# Side-chain replacements in a minibinder against a Rap1a immunity protein domain

The target was a Rap1a immunity protein domain-containing protein from Massilia eurypsychrophila, and the binder was an 83-residue helical miniprotein.

Target sequence: MTGQQLVDQFLGPPEEYGKMSGRTYTYHQLAQGYLDGINDATEGKLWCYTGRWKPHERDSALILELSKLPAATLKGNAAPLVLEFLIKKYPCHTSPNPNQ

Starting binder: PTYKEKVIAMSKKSKITDDEVEQLLLDGLKVMGPEHSTLREMLSSIIKMIKANKAGKFSEKEKYRLKQYQYMIIGELLYLVMQ

Structure prediction before any mutation:
Amino acid sequence: MTGQQLVDQFLGPPEEYGKMSGRTYTYHQLAQGYLDGINDATEGKLWCYTGRWKPHERDSALILELSKLPAATLKGNAAPLVLEFLIKKYPCHTSPNPNQ
Amino acid sequence: PTYKEKVIAMSKKSKITDDEVEQLLLDGLKVMGPEHSTLREMLSSIIKMIKANKAGKFSEKEKYRLKQYQYMIIGELLYLVMQ
């Protein structure tokens, strides 16, 4: 999935623009599932989010920032763009390890 | 009216204006503490975009995307105040 596809599928039509159709709802759920898959595979390992009860705010903030990227960048694979944002925004604390 | 009442009222409008949304977001920044840092950052970013749009800096495509952000953030605020 491209960065542009992820952004477009996640952002539903404005309320004055129209009602969410079955197809529009399906695309939003696909975008949400794509993000959930990346998050589940990488959270706690590559990035650490302290506001666990509000993952929808994190996803909305991510989409907002991705949508500002140049169109040429958004033609590329969405997954590296998502990870770059999460790693930069939510760095993990390195646990002290007495043996390392 | 309380901030919760303002958000609920905005969520029911069939049409929203840049001025109405900007004020709602500014009011939100006054009542939300640092525990809402992610949401506060989104509010600030959208306020900046509204101001840029008022200055005539946005194309029609950018105005459409800004309206999408406005509805998205109203949804996030509604979720927050209905907790």

The target site centered on Leu11 and Leu64, bordered by a loop carrying Pro14, a polar patch of His56, Glu57 and Ser60, and the charged Asp8, Lys68 and Lys89. The starting binder, which was the first working design, covered it with helices 3 and 4. All structures and outcomes here were computed, not measured, and remain predictions until confirmed by experiment.

## 1. Glu41→Asp and Met72→Ile

The variant combining Glu41→Asp in helix 3 with Met72→Ile in helix 4 was strongly disfavored by the calculation. Glu41 had formed a salt bridge with target Lys89, while Met72 lay against target Leu11 and Ser60. No reliable binding mode emerged. Both replacements shortened the side chain's reach, a plausible but unproven cause.

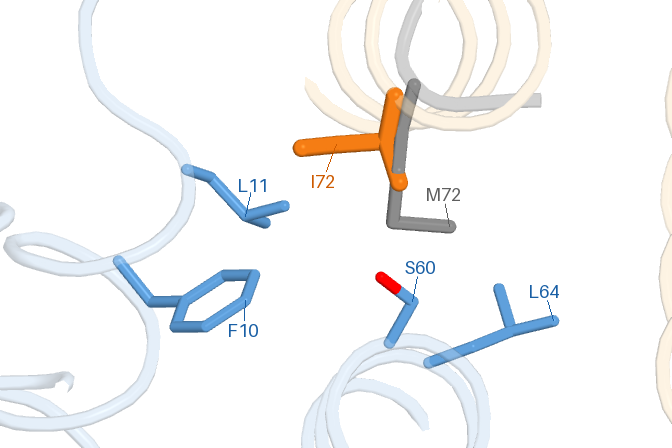
Met72→Ile, with the old side chain gray, the new one orange, and target Phe10, Leu11, Ser60 and Leu64 blue. The close-ups each come from a single predicted structure, whose polar contacts are dashed; only those that persist from model to model count as bonds in the text.

## 2. Arg65→Leu, Gln68→Asp and Glu76→Gln

Arg65→Leu, Gln68→Asp and Glu76→Gln, all in helix 4, were together far inferior by the score. Arg65 had paired with target Asp8, Gln68 had covered target Leu11 and Pro14, and Glu76 had hydrogen-bonded to target His56 and Ser60. The variant could not be placed with confidence. Losing the salt bridge and putting an acid beside nonpolar residues may both have contributed.

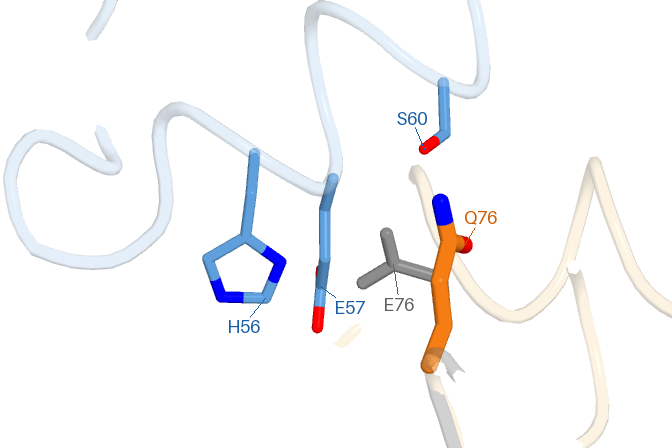
Glu76→Gln near target His56, Glu57 and Ser60, with the variant superimposed on the earlier design's pose.

## 3. Leu39→Val

Leu39→Val in helix 3 left the score essentially unchanged. Leucine had only grazed target Glu57, whereas valine rested against it. The closer contact brought no clear predicted benefit, and the working design kept leucine.

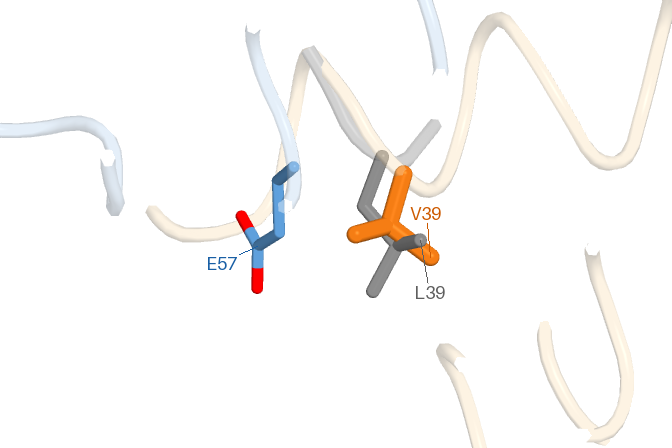
Leu39→Val beside target Glu57.

## 4. Ile46→Glu

Ile46→Glu, also in helix 3, was disfavored. Isoleucine had made only marginal contact with target Leu64, yet the variant lacked a dependable pose. A carboxylate was probably costly beside this nonpolar surface, or disturbed the binder's own packing.

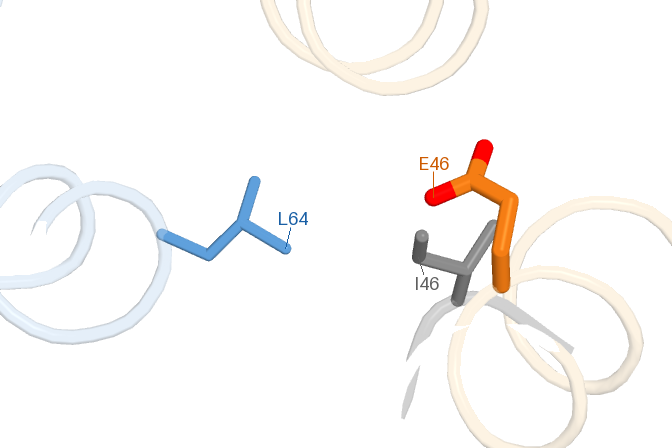
Ile46→Glu beside target Leu64.

## 5. Glu76→Leu

By the score, Glu76→Leu was inferior to the working design. Leucine removed a negative charge near target Glu57 but could not reproduce the hydrogen bonds to target His56 and Ser60, and the binder's placement became uncertain. Those bonds apparently mattered more than relief from repulsion.

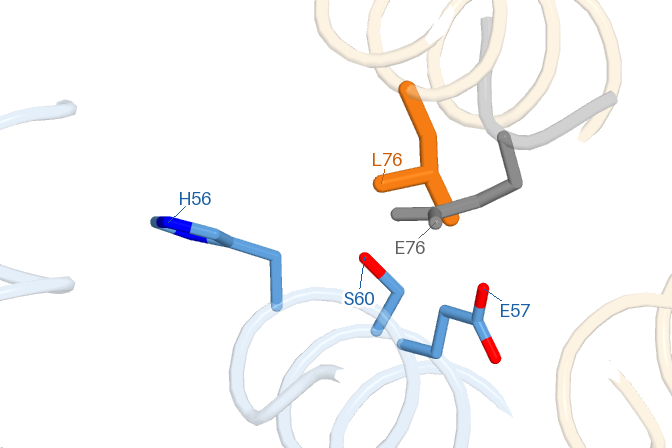
Glu76→Leu with target His56, Glu57 and Ser60.

## 6. Ile46→Ala and Lys67→Ser

Ile46→Ala combined with Lys67→Ser gave a variant that the calculation disfavored. Alanine made no persistent target contact, while serine in helix 4 touched target Pro14 as lysine had. Elsewhere, binder Met72 reached target Tyr17 and binder Arg65 left target Leu11. These small shifts did not clearly explain the result, and the starting sequence remained the working design.

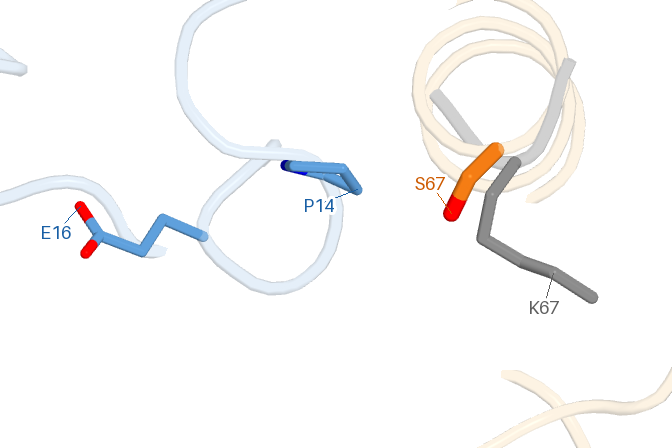
Lys67→Ser near target Pro14 and Glu16.

## 7. Ser45→Glu, Tyr71→Phe and Glu76→Gln

Ser45→Glu, Tyr71→Phe and Glu76→Gln were jointly favored, and all three entered the working design. In helix 3, Glu45 turned a hydrogen bond with target Lys68 into a salt bridge, although it approached the like charge of target Glu65. In helix 4, Phe71 retained contact with target Pro14 and added Tyr17. Gln76 kept the hydrogen bond to target Ser60, losing both the bond to His56 and the repulsion from Glu57.

Binder Met10 and Ile16 also engaged target Tyr17, and binder His36 met target Lys54. No single replacement could be credited.

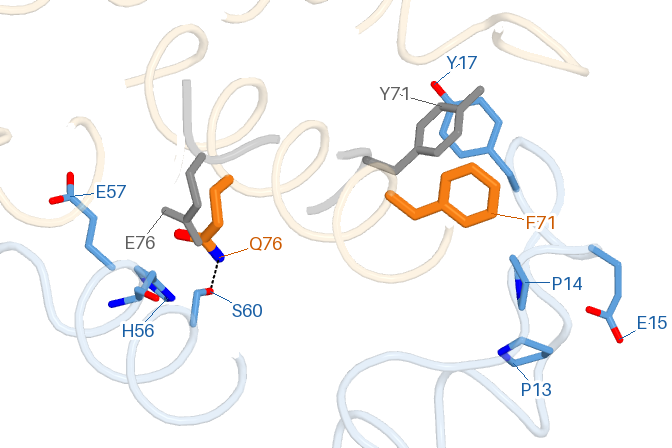
Glu76→Gln and Tyr71→Phe with target residues including Pro14, Tyr17, His56 and Ser60.

## 8. Ser14→Met, Gln76→Tyr and Tyr79→His

A variant bearing Ser14→Met, Gln76→Tyr and Tyr79→His was markedly inferior by the score. Ser14, in a binder loop, had merely brushed target Tyr17, while Gln76 and Tyr79 in helix 4 had hydrogen-bonded to target Ser60 and His56, respectively. No trustworthy complex was obtained. A bulky ring at position 76 may have crowded the polar patch, though its effect was not isolated.

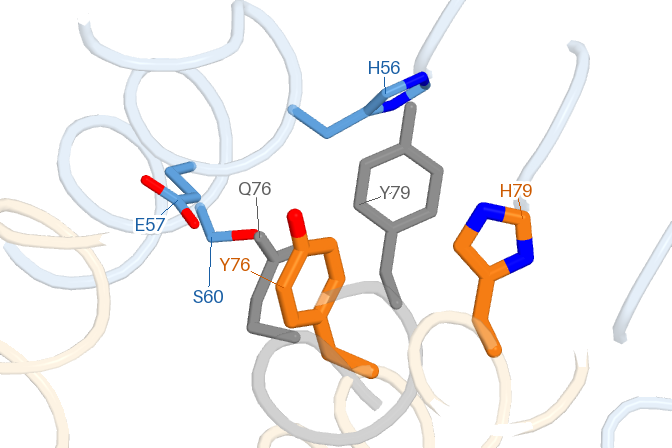
Gln76→Tyr and Tyr79→His near target His56, Glu57 and Ser60.

## 9. Arg65→His and Gln76→Asn

Pairing Arg65→His with Gln76→Asn was disfavored by the calculation. Histidine gave up arginine's salt bridge to target Asp8 and its packing against Leu11 and Ser67. Asparagine still hydrogen-bonded to target Ser60 but no longer packed against it or His56. Binder His36 and Met42 also lost contacts. Both new side chains seemed too short for their positions.

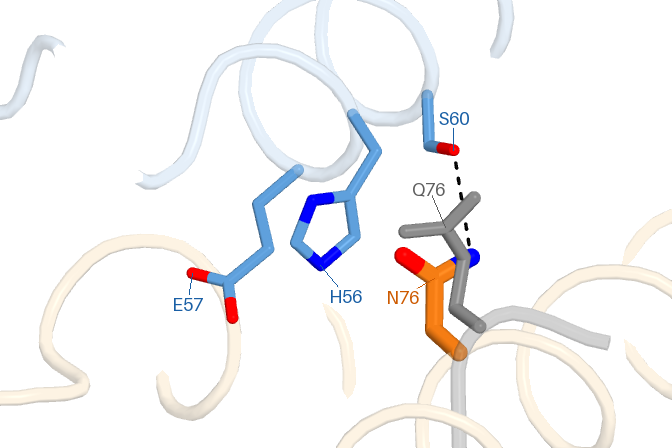
Gln76→Asn with target His56, Glu57 and Ser60.

## 10. Gln68→Leu

Gln68→Leu alone was heavily disfavored. Besides lying against target Leu11 and Pro14, glutamine had hydrogen-bonded to the backbone of target Gly12. Leucine could offer no such bond, and the absence of a well-defined pose suggested that the amide helped to position helix 4.

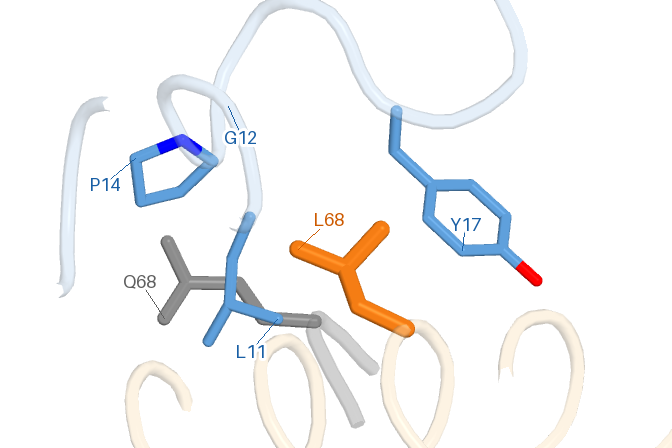
Gln68→Leu with target Leu11, Gly12, Pro14 and Tyr17.

## 11. Tyr69→Leu and Gly75→Asp

With Tyr69→Leu and Gly75→Asp in helix 4, the variant was far superior by the score and became the working design. Leucine kept tyrosine's contacts with target Leu11 and Leu64 while giving up Ser67. Aspartate touched target Tyr17, where glycine had made no lasting contact.

Binder Ile46 now met target Leu64, Phe71 met target Glu15, and Met72 met target Tyr17, while the contacts gained earlier by binder Met10, Ile16 and His36 disappeared. The smaller leucine may have let the helices settle differently, but its contribution could not be separated from aspartate's.

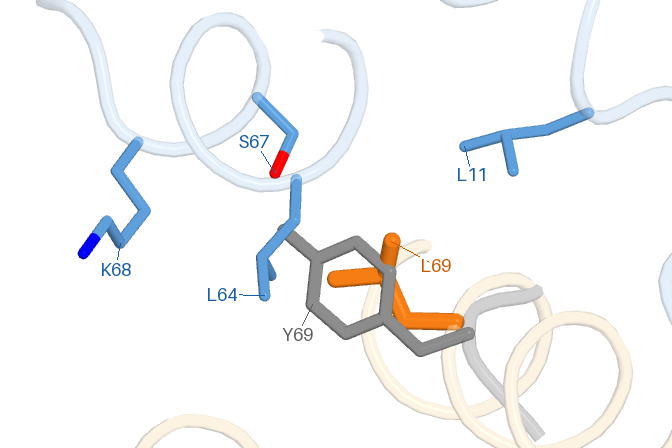
Tyr69→Leu among target Leu11, Leu64, Ser67 and Lys68.

## 12. Glu45→Gln

The score placed Glu45→Gln as inferior. Glutamine hydrogen-bonded to target Glu65 and Lys68 and touched Leu64, but the salt bridge to Lys68 was gone. Because the two side chains are similar in size, the comparison suggested that charge was worth more here than extra neutral contacts.

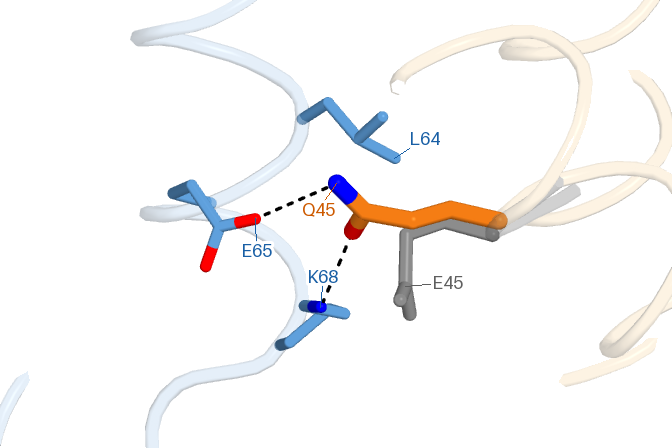
Glu45→Gln with target Leu64, Glu65 and Lys68.

## 13. Glu41→Ala, Leu69→Phe and Asp75→Thr

When Glu41→Ala, Leu69→Phe and Asp75→Thr were combined, the calculation strongly disfavored the variant. Alanine abolished the salt bridge to target Lys89. Phenylalanine kept both target leucines and added Ser67, while threonine stayed against target Tyr17. The missing ion pair and the return of a ring at position 69 were both plausible causes.

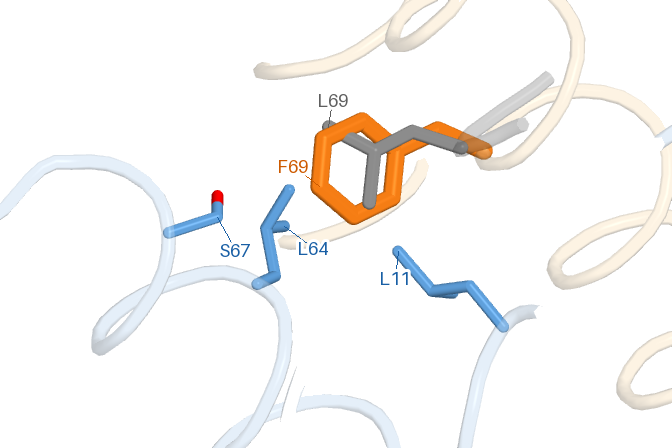
Leu69→Phe among target Leu11, Leu64 and Ser67.

## 14. Lys13→Trp, Met42→Ser and Leu69→Gln

Lys13→Trp, Met42→Ser and Leu69→Gln produced a greatly inferior variant by the score. Lys13, in a binder loop, had scarcely reached target Lys19. Met42 in helix 3 had covered target Ser60, Ala61 and Leu64, and Leu69 had spanned target Leu11 and Leu64. No convincing pose remained, probably because two central nonpolar side chains had become polar.

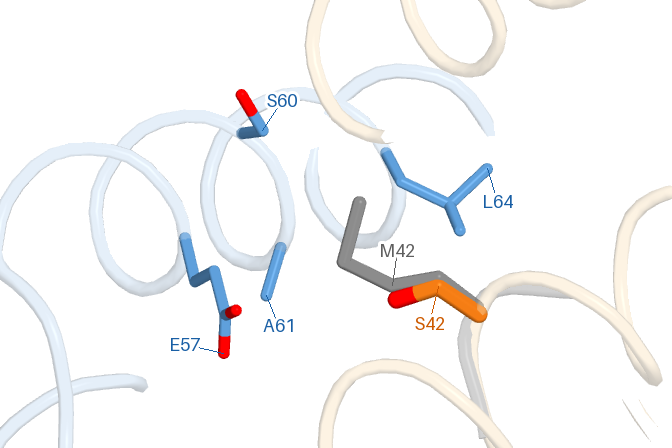
Met42→Ser near target Glu57, Ser60, Ala61 and Leu64, with the variant overlaid on the earlier design's pose.

## 15. Glu45→Arg and Phe71→Ile

Glu45→Arg with Phe71→Ile was sharply disfavored. Arginine paired with target Glu65 and touched Leu64, but put a positive charge beside Lys68, glutamate's former partner. Isoleucine kept target Pro14 and exchanged Glu15 for Tyr17, while binder Ile46, Met72 and Asp75 lost packing contacts. Charge reversal was a likely contributor, although removing the ring may also have mattered.

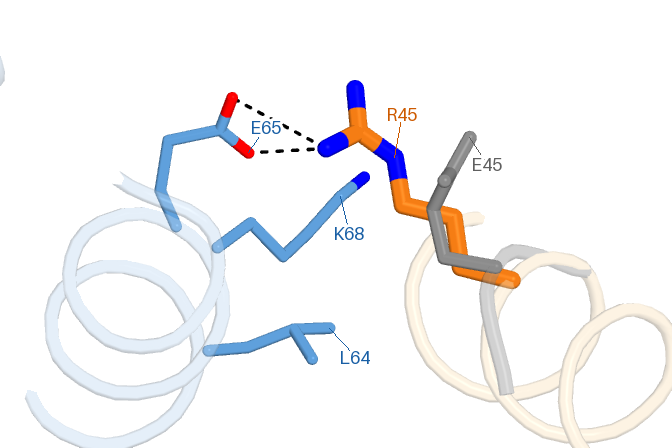
Glu45→Arg with target Leu64, Glu65 and Lys68.

## 16. Gln76→Glu

Gln76→Glu, a return to the starting residue, was favored by the calculation and retained. Glutamate kept the hydrogen bond to target Ser60 and added one to His56, despite the nearby charge of Glu57. Binder Asp75 gained a hydrogen bond to target Tyr17, Phe71 replaced Met72 against that ring, and Arg65 reached target Val7. The added bonds apparently outweighed the repulsion, hinting that variant 7 had owed its advantage to its other replacements.

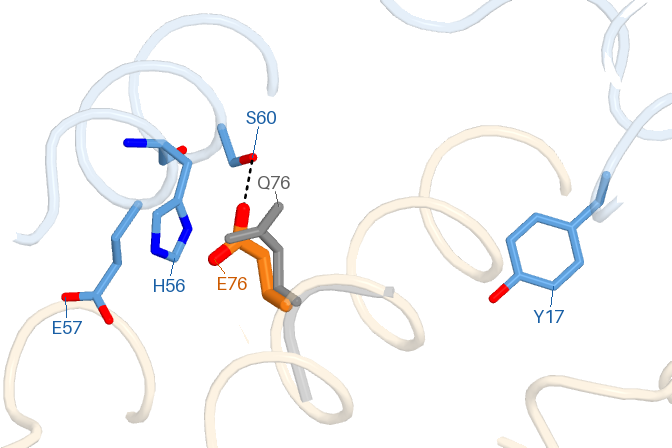
Gln76→Glu with target Tyr17, His56, Glu57 and Ser60.

## The resulting design and the target's preferences

Variant 16 was the best overall and far superior to the start by the score. It carried Ser45→Glu, Tyr69→Leu, Tyr71→Phe and Gly75→Asp, and its interface was predicted with confidence.

Final binder: PTYKEKVIAMSKKSKITDDEVEQLLLDGLKVMGPEHSTLREMLSEIIKMIKANKAGKFSEKEKYRLKQLQFMIIDELLYLVMQ

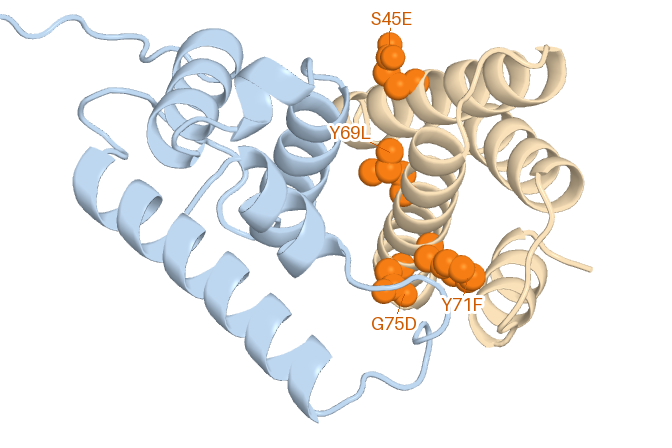
The final complex, with the target pale blue, the binder pale orange, and side chains differing from the start as orange spheres.

The predictions favored a nonpolar center, with binder Met42, Ile46, Leu69 and Met72 covering target Leu11 and Leu64. Around it they favored complementary charges: Glu45 facing target Lys68 and, on evidence from combined replacements only, Glu41 facing target Lys89 and Arg65 facing target Asp8. Hydrogen-bonding side chains were preferred at binder position 68 (glutamine, to the target's Gly12 backbone) and position 76 (glutamate, to target His56 and Ser60). Binder Phe71 and Asp75 engaged target Tyr17, though neither was tested alone.

By these predictions, the clearest changes to avoid were leucine at binder position 68 or 76, an acid at 46, and loss of the negative charge at 45. Combined replacements also argued against shortening the salt-bridging side chains, making the center polar, or placing an aromatic ring at 69 or 76.